Mutating a minibinder against a winged helix-turn-helix regulator

The target was a bacterial winged helix-turn-helix transcriptional regulator.

Target sequence: MANFAGMSPAAMDRLFVALGDASRRHILVQLAERGALSVGEASRGLDLSPAGITKHVKVLEEAGLVSRRLAGRRHVLSLESERLLLAEDWIDRYRSLWEHSLERLAAVAAHLEAEGEDSD

Starting minibinder sequence: DEEMTLTEVVEKIREAFEKMEKTSKNASPADRISALFDFLKLVQELRKRLIKAIEEDGDDEELKEKVEEDFKFFTQ

Nothing was measured at the bench, and every structure and change in binding here was a model's prediction.

The first trial put V10I and R14V in the binder's first helix and L36M and L40Y in its second. Predicted binding was reduced. M36 kept the leucine's contact with target L19 and also reached target F16, A87 and E88, while Y40 stayed against target F16. But I10 lost touch with target L102, and binder T5 lost its hydrogen bond to target E113. Those losses may have outweighed the gains. The starting design remained the incumbent, the best so far and the basis for the next trial.

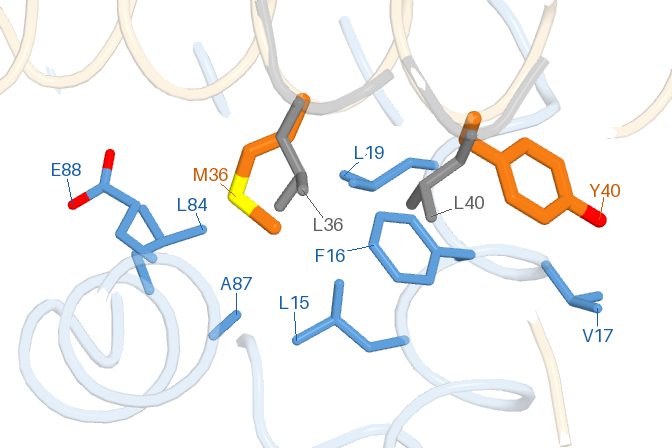
L36M and L40Y near target F16, L19, A87 and E88, with old side chains gray, new ones orange and target residues blue. In every panel, a dashed line is a polar contact in that particular model; some don't hold up in repeat predictions, and the text doesn't count them.

Trial 2 combined R14K, F37I, F74M and Q76N, and came out ahead in the prediction, becoming the incumbent. In helix 3, F74 had rested on target W98, whereas methionine also reached target S101, L102 and L105, perhaps because a flexible chain could follow that surface. In helix 2, I37 kept target R25 and traded target L19 and G20 for L28 and V29. K14 and N76 stayed peripheral. No single mutation could be given the credit.

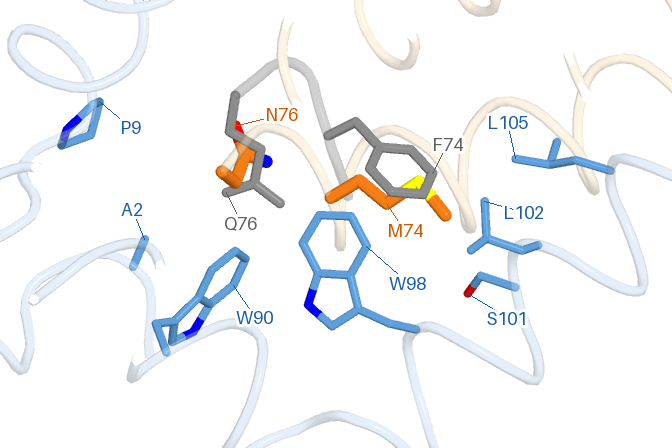
F74M and Q76N with target A2, W98, S101, L102 and L105.

Trial 3, L50W in helix 2 with F71V in helix 3, was predicted to bind much worse. L50 had nestled against target L105 and A109, but tryptophan only grazed target L112, which suggested that the large ring did not fit. V71 still met target L105.

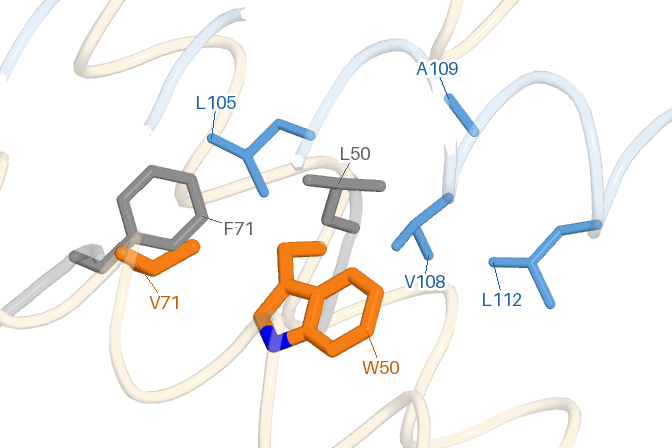
L50W and F71V beside target L105, A109 and L112.

Trial 4 spread F17A, L40H, V67L and F73Y over all three helices. Predicted binding fell sharply. Binder F17 had covered target I91, R95, W98, E99 and L102, and binder L40 had met target F16 and L19. Shrinking one and making the other polar plausibly removed hydrophobic packing, but the complex was too uncertain for new contacts to be read.

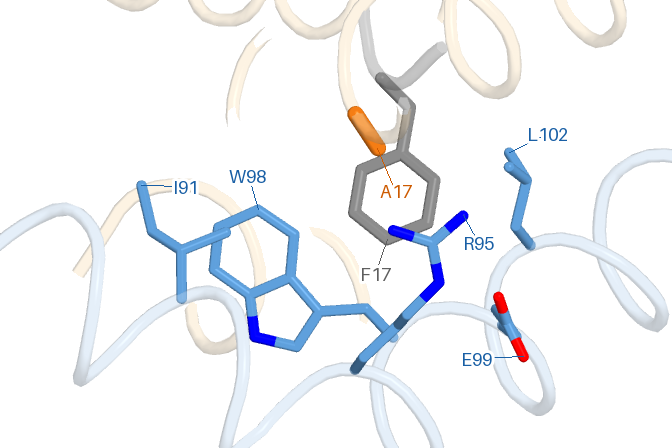
F17A with target I91, R95, W98, E99 and L102.

Trial 5 made S34L and A53D in helix 2 and came out behind in the prediction. Leucine reached target V29, A32 and E33, where serine had hardly made contact. D53, like the alanine, only skimmed target L112, and binder D57 came away from that leucine. Extra negative charge beside a hydrophobic residue may have been the cost.

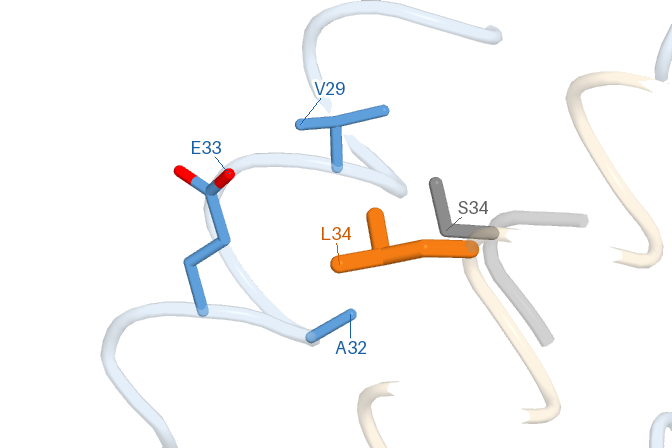
S34L facing target V29, A32 and E33.

Trial 6, E21S in helix 1 and L63E in helix 3, was predicted to destabilize the complex. Serine gave up the salt bridge to target R95, and glutamate scarcely met target V108, against which leucine had packed. Either loss could have explained the result.

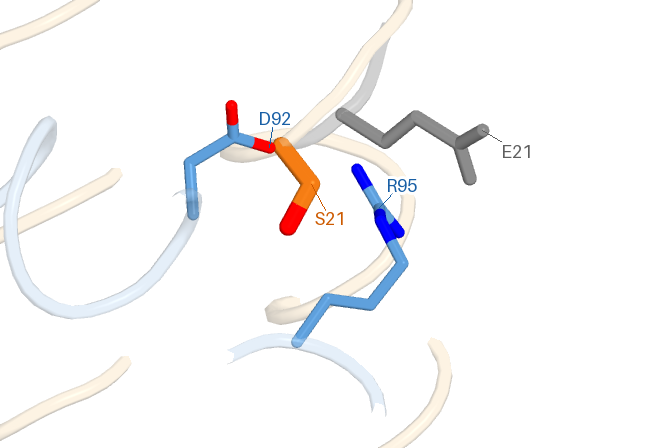
E21S near target D92 and R95.

With S24Y, L36N, A53L and D70Y, trial 7 finished far behind in the prediction. S24 and A53 had been marginal, but L36 had lain against target L84 and E88. In helix 3, D70 had formed a hydrogen bond with target S101 and a salt bridge with target R104, a charge pairing that tyrosine could not supply. The binder could not be placed reliably, so the cause stayed open.

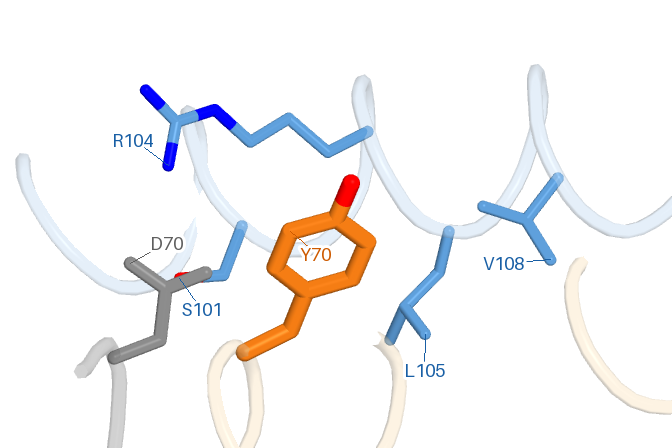
D70Y with target S101, R104 and L105.

Trial 8 was F17R alone, and predicted binding was greatly reduced. Arginine formed a salt bridge with target E99, but left target I91, W98 and L102 and brought its positive charge close to target R95. Apparently the new bridge could not pay for lost hydrophobic contact and likely repulsion.

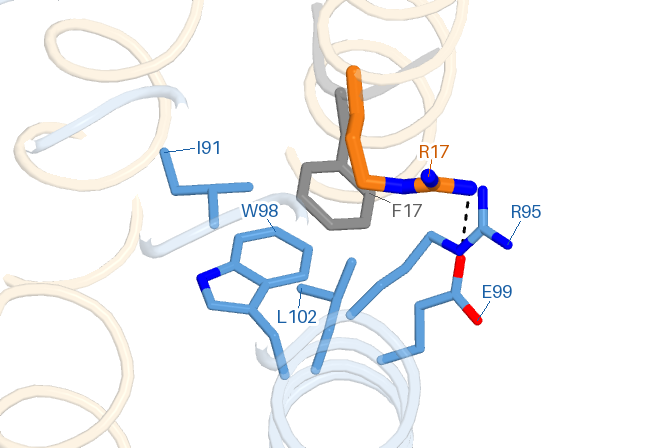
F17R among target I91, R95, W98, E99 and L102.

Trial 9, R32L near the start of helix 2, was predicted to bind far worse. Arginine had leaned on target L85 and paired with target E88. Leucine offered a hydrophobic surface but no charge, so the missing salt bridge was a possible cause, though no dependable structure emerged to check it.

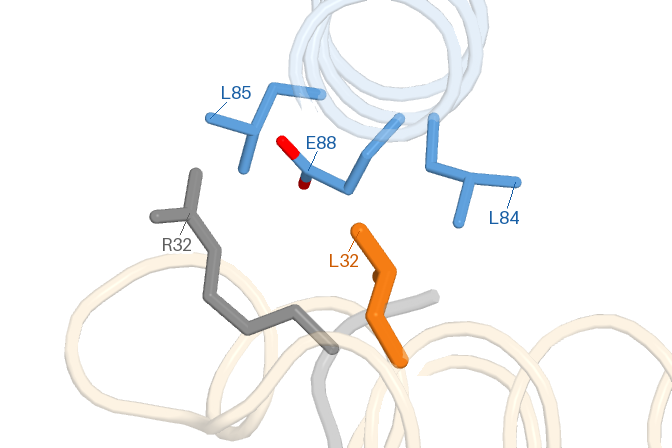
R32L beside target L84, L85 and E88.

Trial 10 made A30I, close by in the same helix, and predicted binding declined. Isoleucine kept alanine's contact with target A32 and added target E33. Farther away, binder F17 lost target L102 and binder M74 lost target L105. Bulk at this edge may have disturbed how the rest of the binder sat.

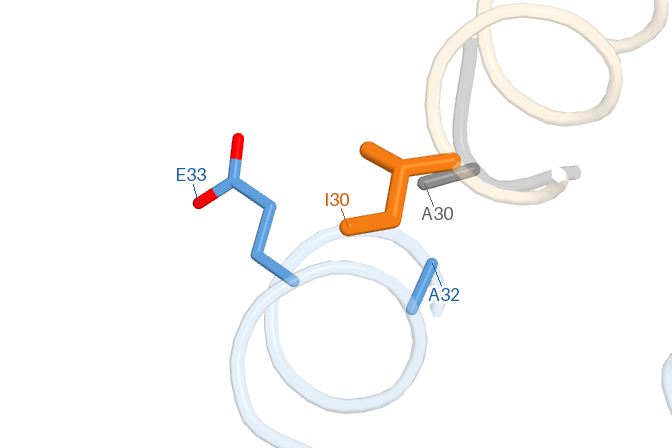
A30I against target A32 and E33.

Trial 11 brought together M20Q, A30L, Q44M and L50F, and was predicted to bind worse. In helix 1, Q20 exchanged packing on target I91 for hydrogen bonds to target E88 and R95. All the helix 2 mutations gained contact: L30 with target E33, M44 with target F16, L19 and G20, and F50 with target V108. Yet binder M74 again lost target L105, as in the previous trial with a larger residue 30. The trial 2 design was still the incumbent.

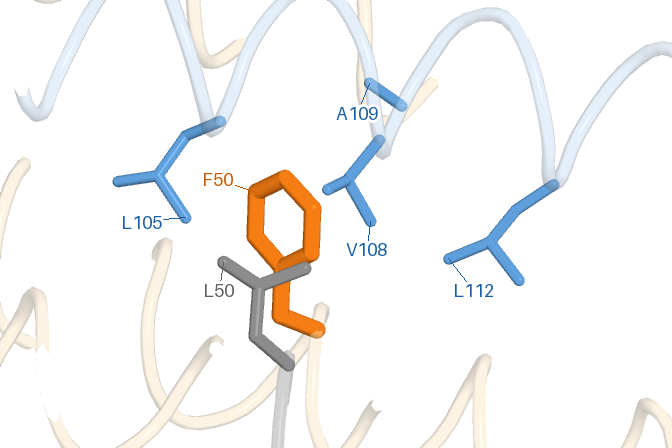
L50F with target L105, V108 and A109.

Trial 12 paired F17L with D57Q. Predicted binding improved, and both were kept. At the end of helix 2, glutamine removed a negative charge near target E115 and made a hydrogen bond to the backbone of target L112. L17 held on to target R95 but covered less than phenylalanine had. The contacts pointed toward D57Q as the source of the gain, though it was not tried alone.

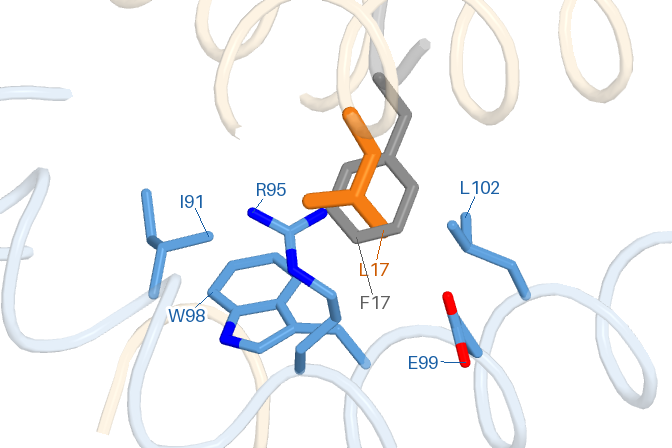
F17L among target I91, R95, W98, E99 and L102.

Trial 13 introduced S34K, K66E, D70Q and F73L. The set was predicted to stabilize the complex and was carried forward. Positions 34 and 66 had lacked lasting contacts, but now K34 formed a salt bridge with target E33, and E66, in helix 3, formed one with target R104. Q70 kept the hydrogen bond to target S101, so the pairing with target R104 had in effect moved one helical turn. L73 largely withdrew from target L97 and W98.

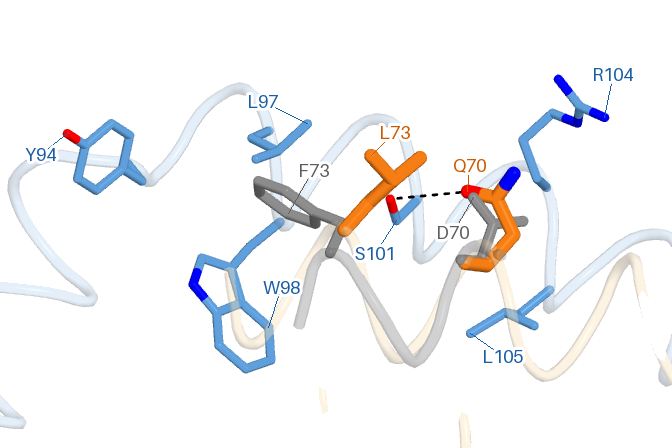
D70Q and F73L near target L97, W98, S101 and R104.

In trial 14, I37W, L40M, Q44M and E66Q strongly reduced predicted binding. Q66 lost the salt bridge to target R104, M44 lost glutamine's hydrogen bond to the backbone of target F16, and M40 let go of target L19. W37 reached target F16, L19 and G20 at the expense of target L28 and V29. The blame could not be divided among them.

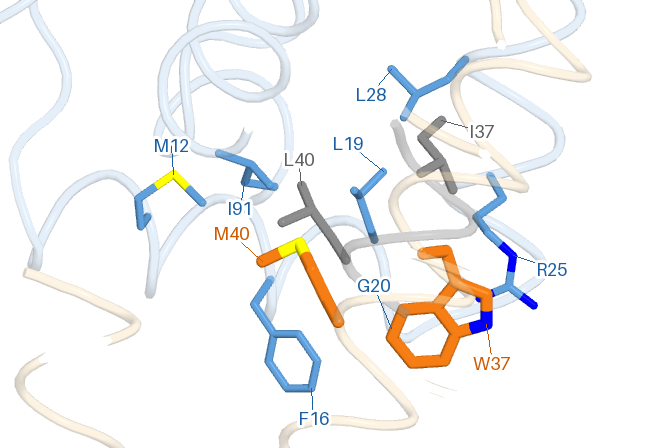
I37W and L40M with target F16, L19, G20, R25 and L28.

Trial 15, with S24K, Q44Y, D59G and T75L, was predicted to bind better and became the incumbent. Late in helix 1, serine had only brushed target E88, whereas lysine lay against it and formed salt bridges with target D89 and D92, a likely match for this acidic patch. Y44 kept the hydrogen bond to target F16 and met target G20, and L75 added contact with target W98. Loop residue 59 had no lasting target contact before or after.

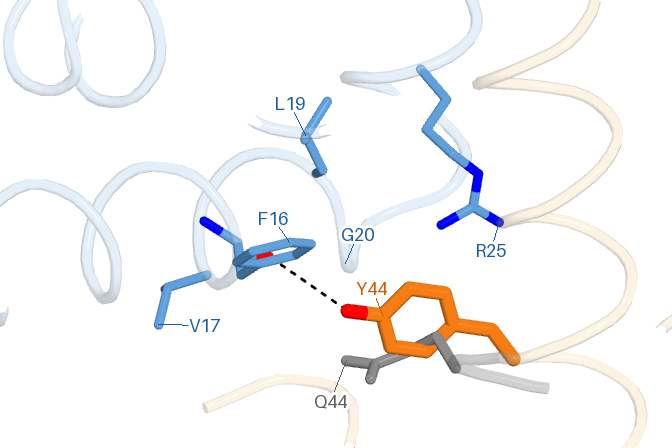
Q44Y near target F16, L19 and G20.

Trial 16 was F39L alone, in helix 2. It came out ahead in the prediction and was retained. Leucine kept target W98 but gave up target I91. Meanwhile binder I13 and L17 gained target W98, and binder V10 gained target L102, although binder Y44 lost its hydrogen bond and binder L75 its packing. The smaller side chain may have let helix 1 settle against the target.

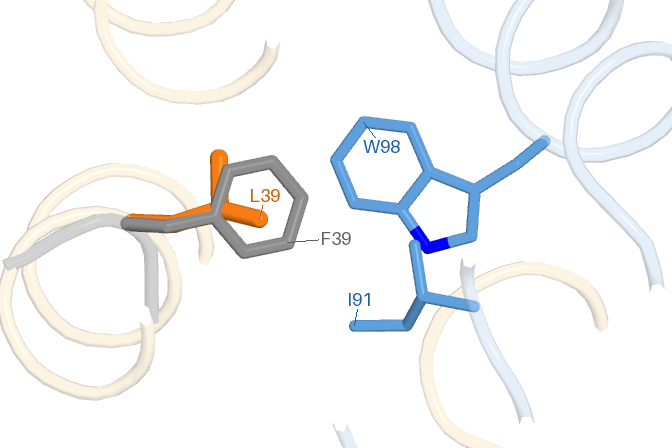
F39L beside target I91 and W98.

Trial 17 made L39K, L40R, L63R and M74Q, and was predicted to destabilize the complex severely. The binder shifted, R40 lost target L19, and Q74 kept target W98 but lost target S101 and L102. K39 still touched target W98, and R63 gained a hydrogen bond to target H111. Placing so many polar groups against hydrophobic surface probably cost more than that bond returned.

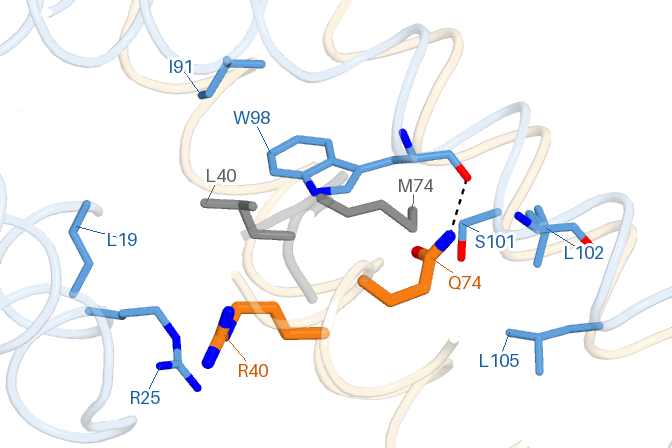
M74Q and L40R with target L19, W98, S101 and L102.

Trial 18, L75K at the end of helix 3, was predicted to bind worse and was not kept. Leucine had only grazed target F16, while lysine packed against target M12 and F16 and formed a salt bridge with target D13. Elsewhere the changes were mixed: binder K34 paired with target E33, but binder I13 lost target W98. The contacts did not clearly explain the outcome.

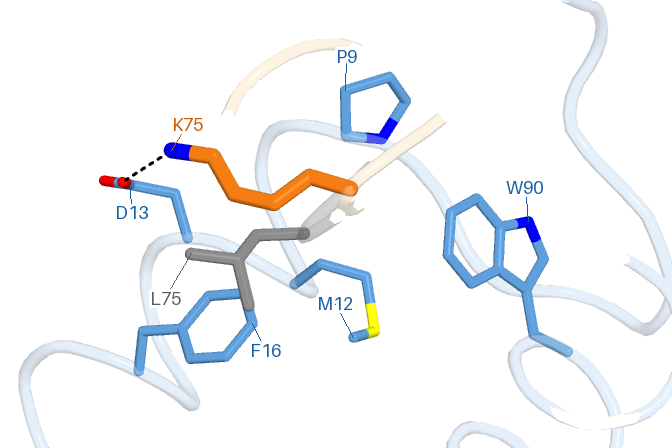
L75K near target M12, D13 and F16, with the old binder superimposed on the new pose.

The best design overall was therefore that of trial 16, predicted to bind far better than the start. It carried R14K, F17L, S24K, S34K, F37I, F39L, Q44Y, D57Q, D59G, K66E, D70Q, F73L, F74M, T75L and Q76N.

Final sequence: DEEMTLTEVVEKIKEALEKMEKTKKNASPADRIKALIDLLKLVYELRKRLIKAIEEQGGDEELKEEVEEQFKLMLN

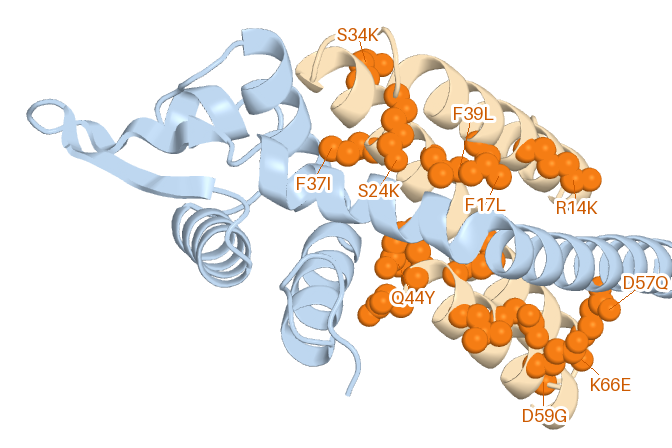
The final complex, with the target pale blue, the binder pale orange and side chains that differ from the start as orange spheres.

So what did this target want? The predictions favored mostly medium-sized hydrophobic side chains along the target helix from W98 to L112. Binder V10, I13, L17, L39 and M74 gathered around target W98 and L102, while binder L6, L46, L50, I54, L63, V67 and F71 covered the stretch from target L105 onward. Binder I33, L36, I37 and L40 extended the packing toward target L84, V29 and L19.

Around that core, the predictions favored complementary polar groups: positive residues at binder 24 and 32 for target E88, D89 and D92, and glutamates at binder 21 and 66 for target R95 and R104. Neutral hydrogen bonding groups served at binder 57 and 70, as did binder T5 and T7 against target E113. Most of these preferences came from grouped mutations or unchanged contacts, and so were tentative.

As for what to avoid, single mutations argued against arginine at binder 17, leucine at 32, isoleucine at 30 and lysine at 75, and preferred leucine to phenylalanine at 39. Grouped ones cast doubt on aromatic rings at binder 50, charge at 63 and replacing L36 or L40. Added local contact often failed to improve predicted binding when packing elsewhere was lost.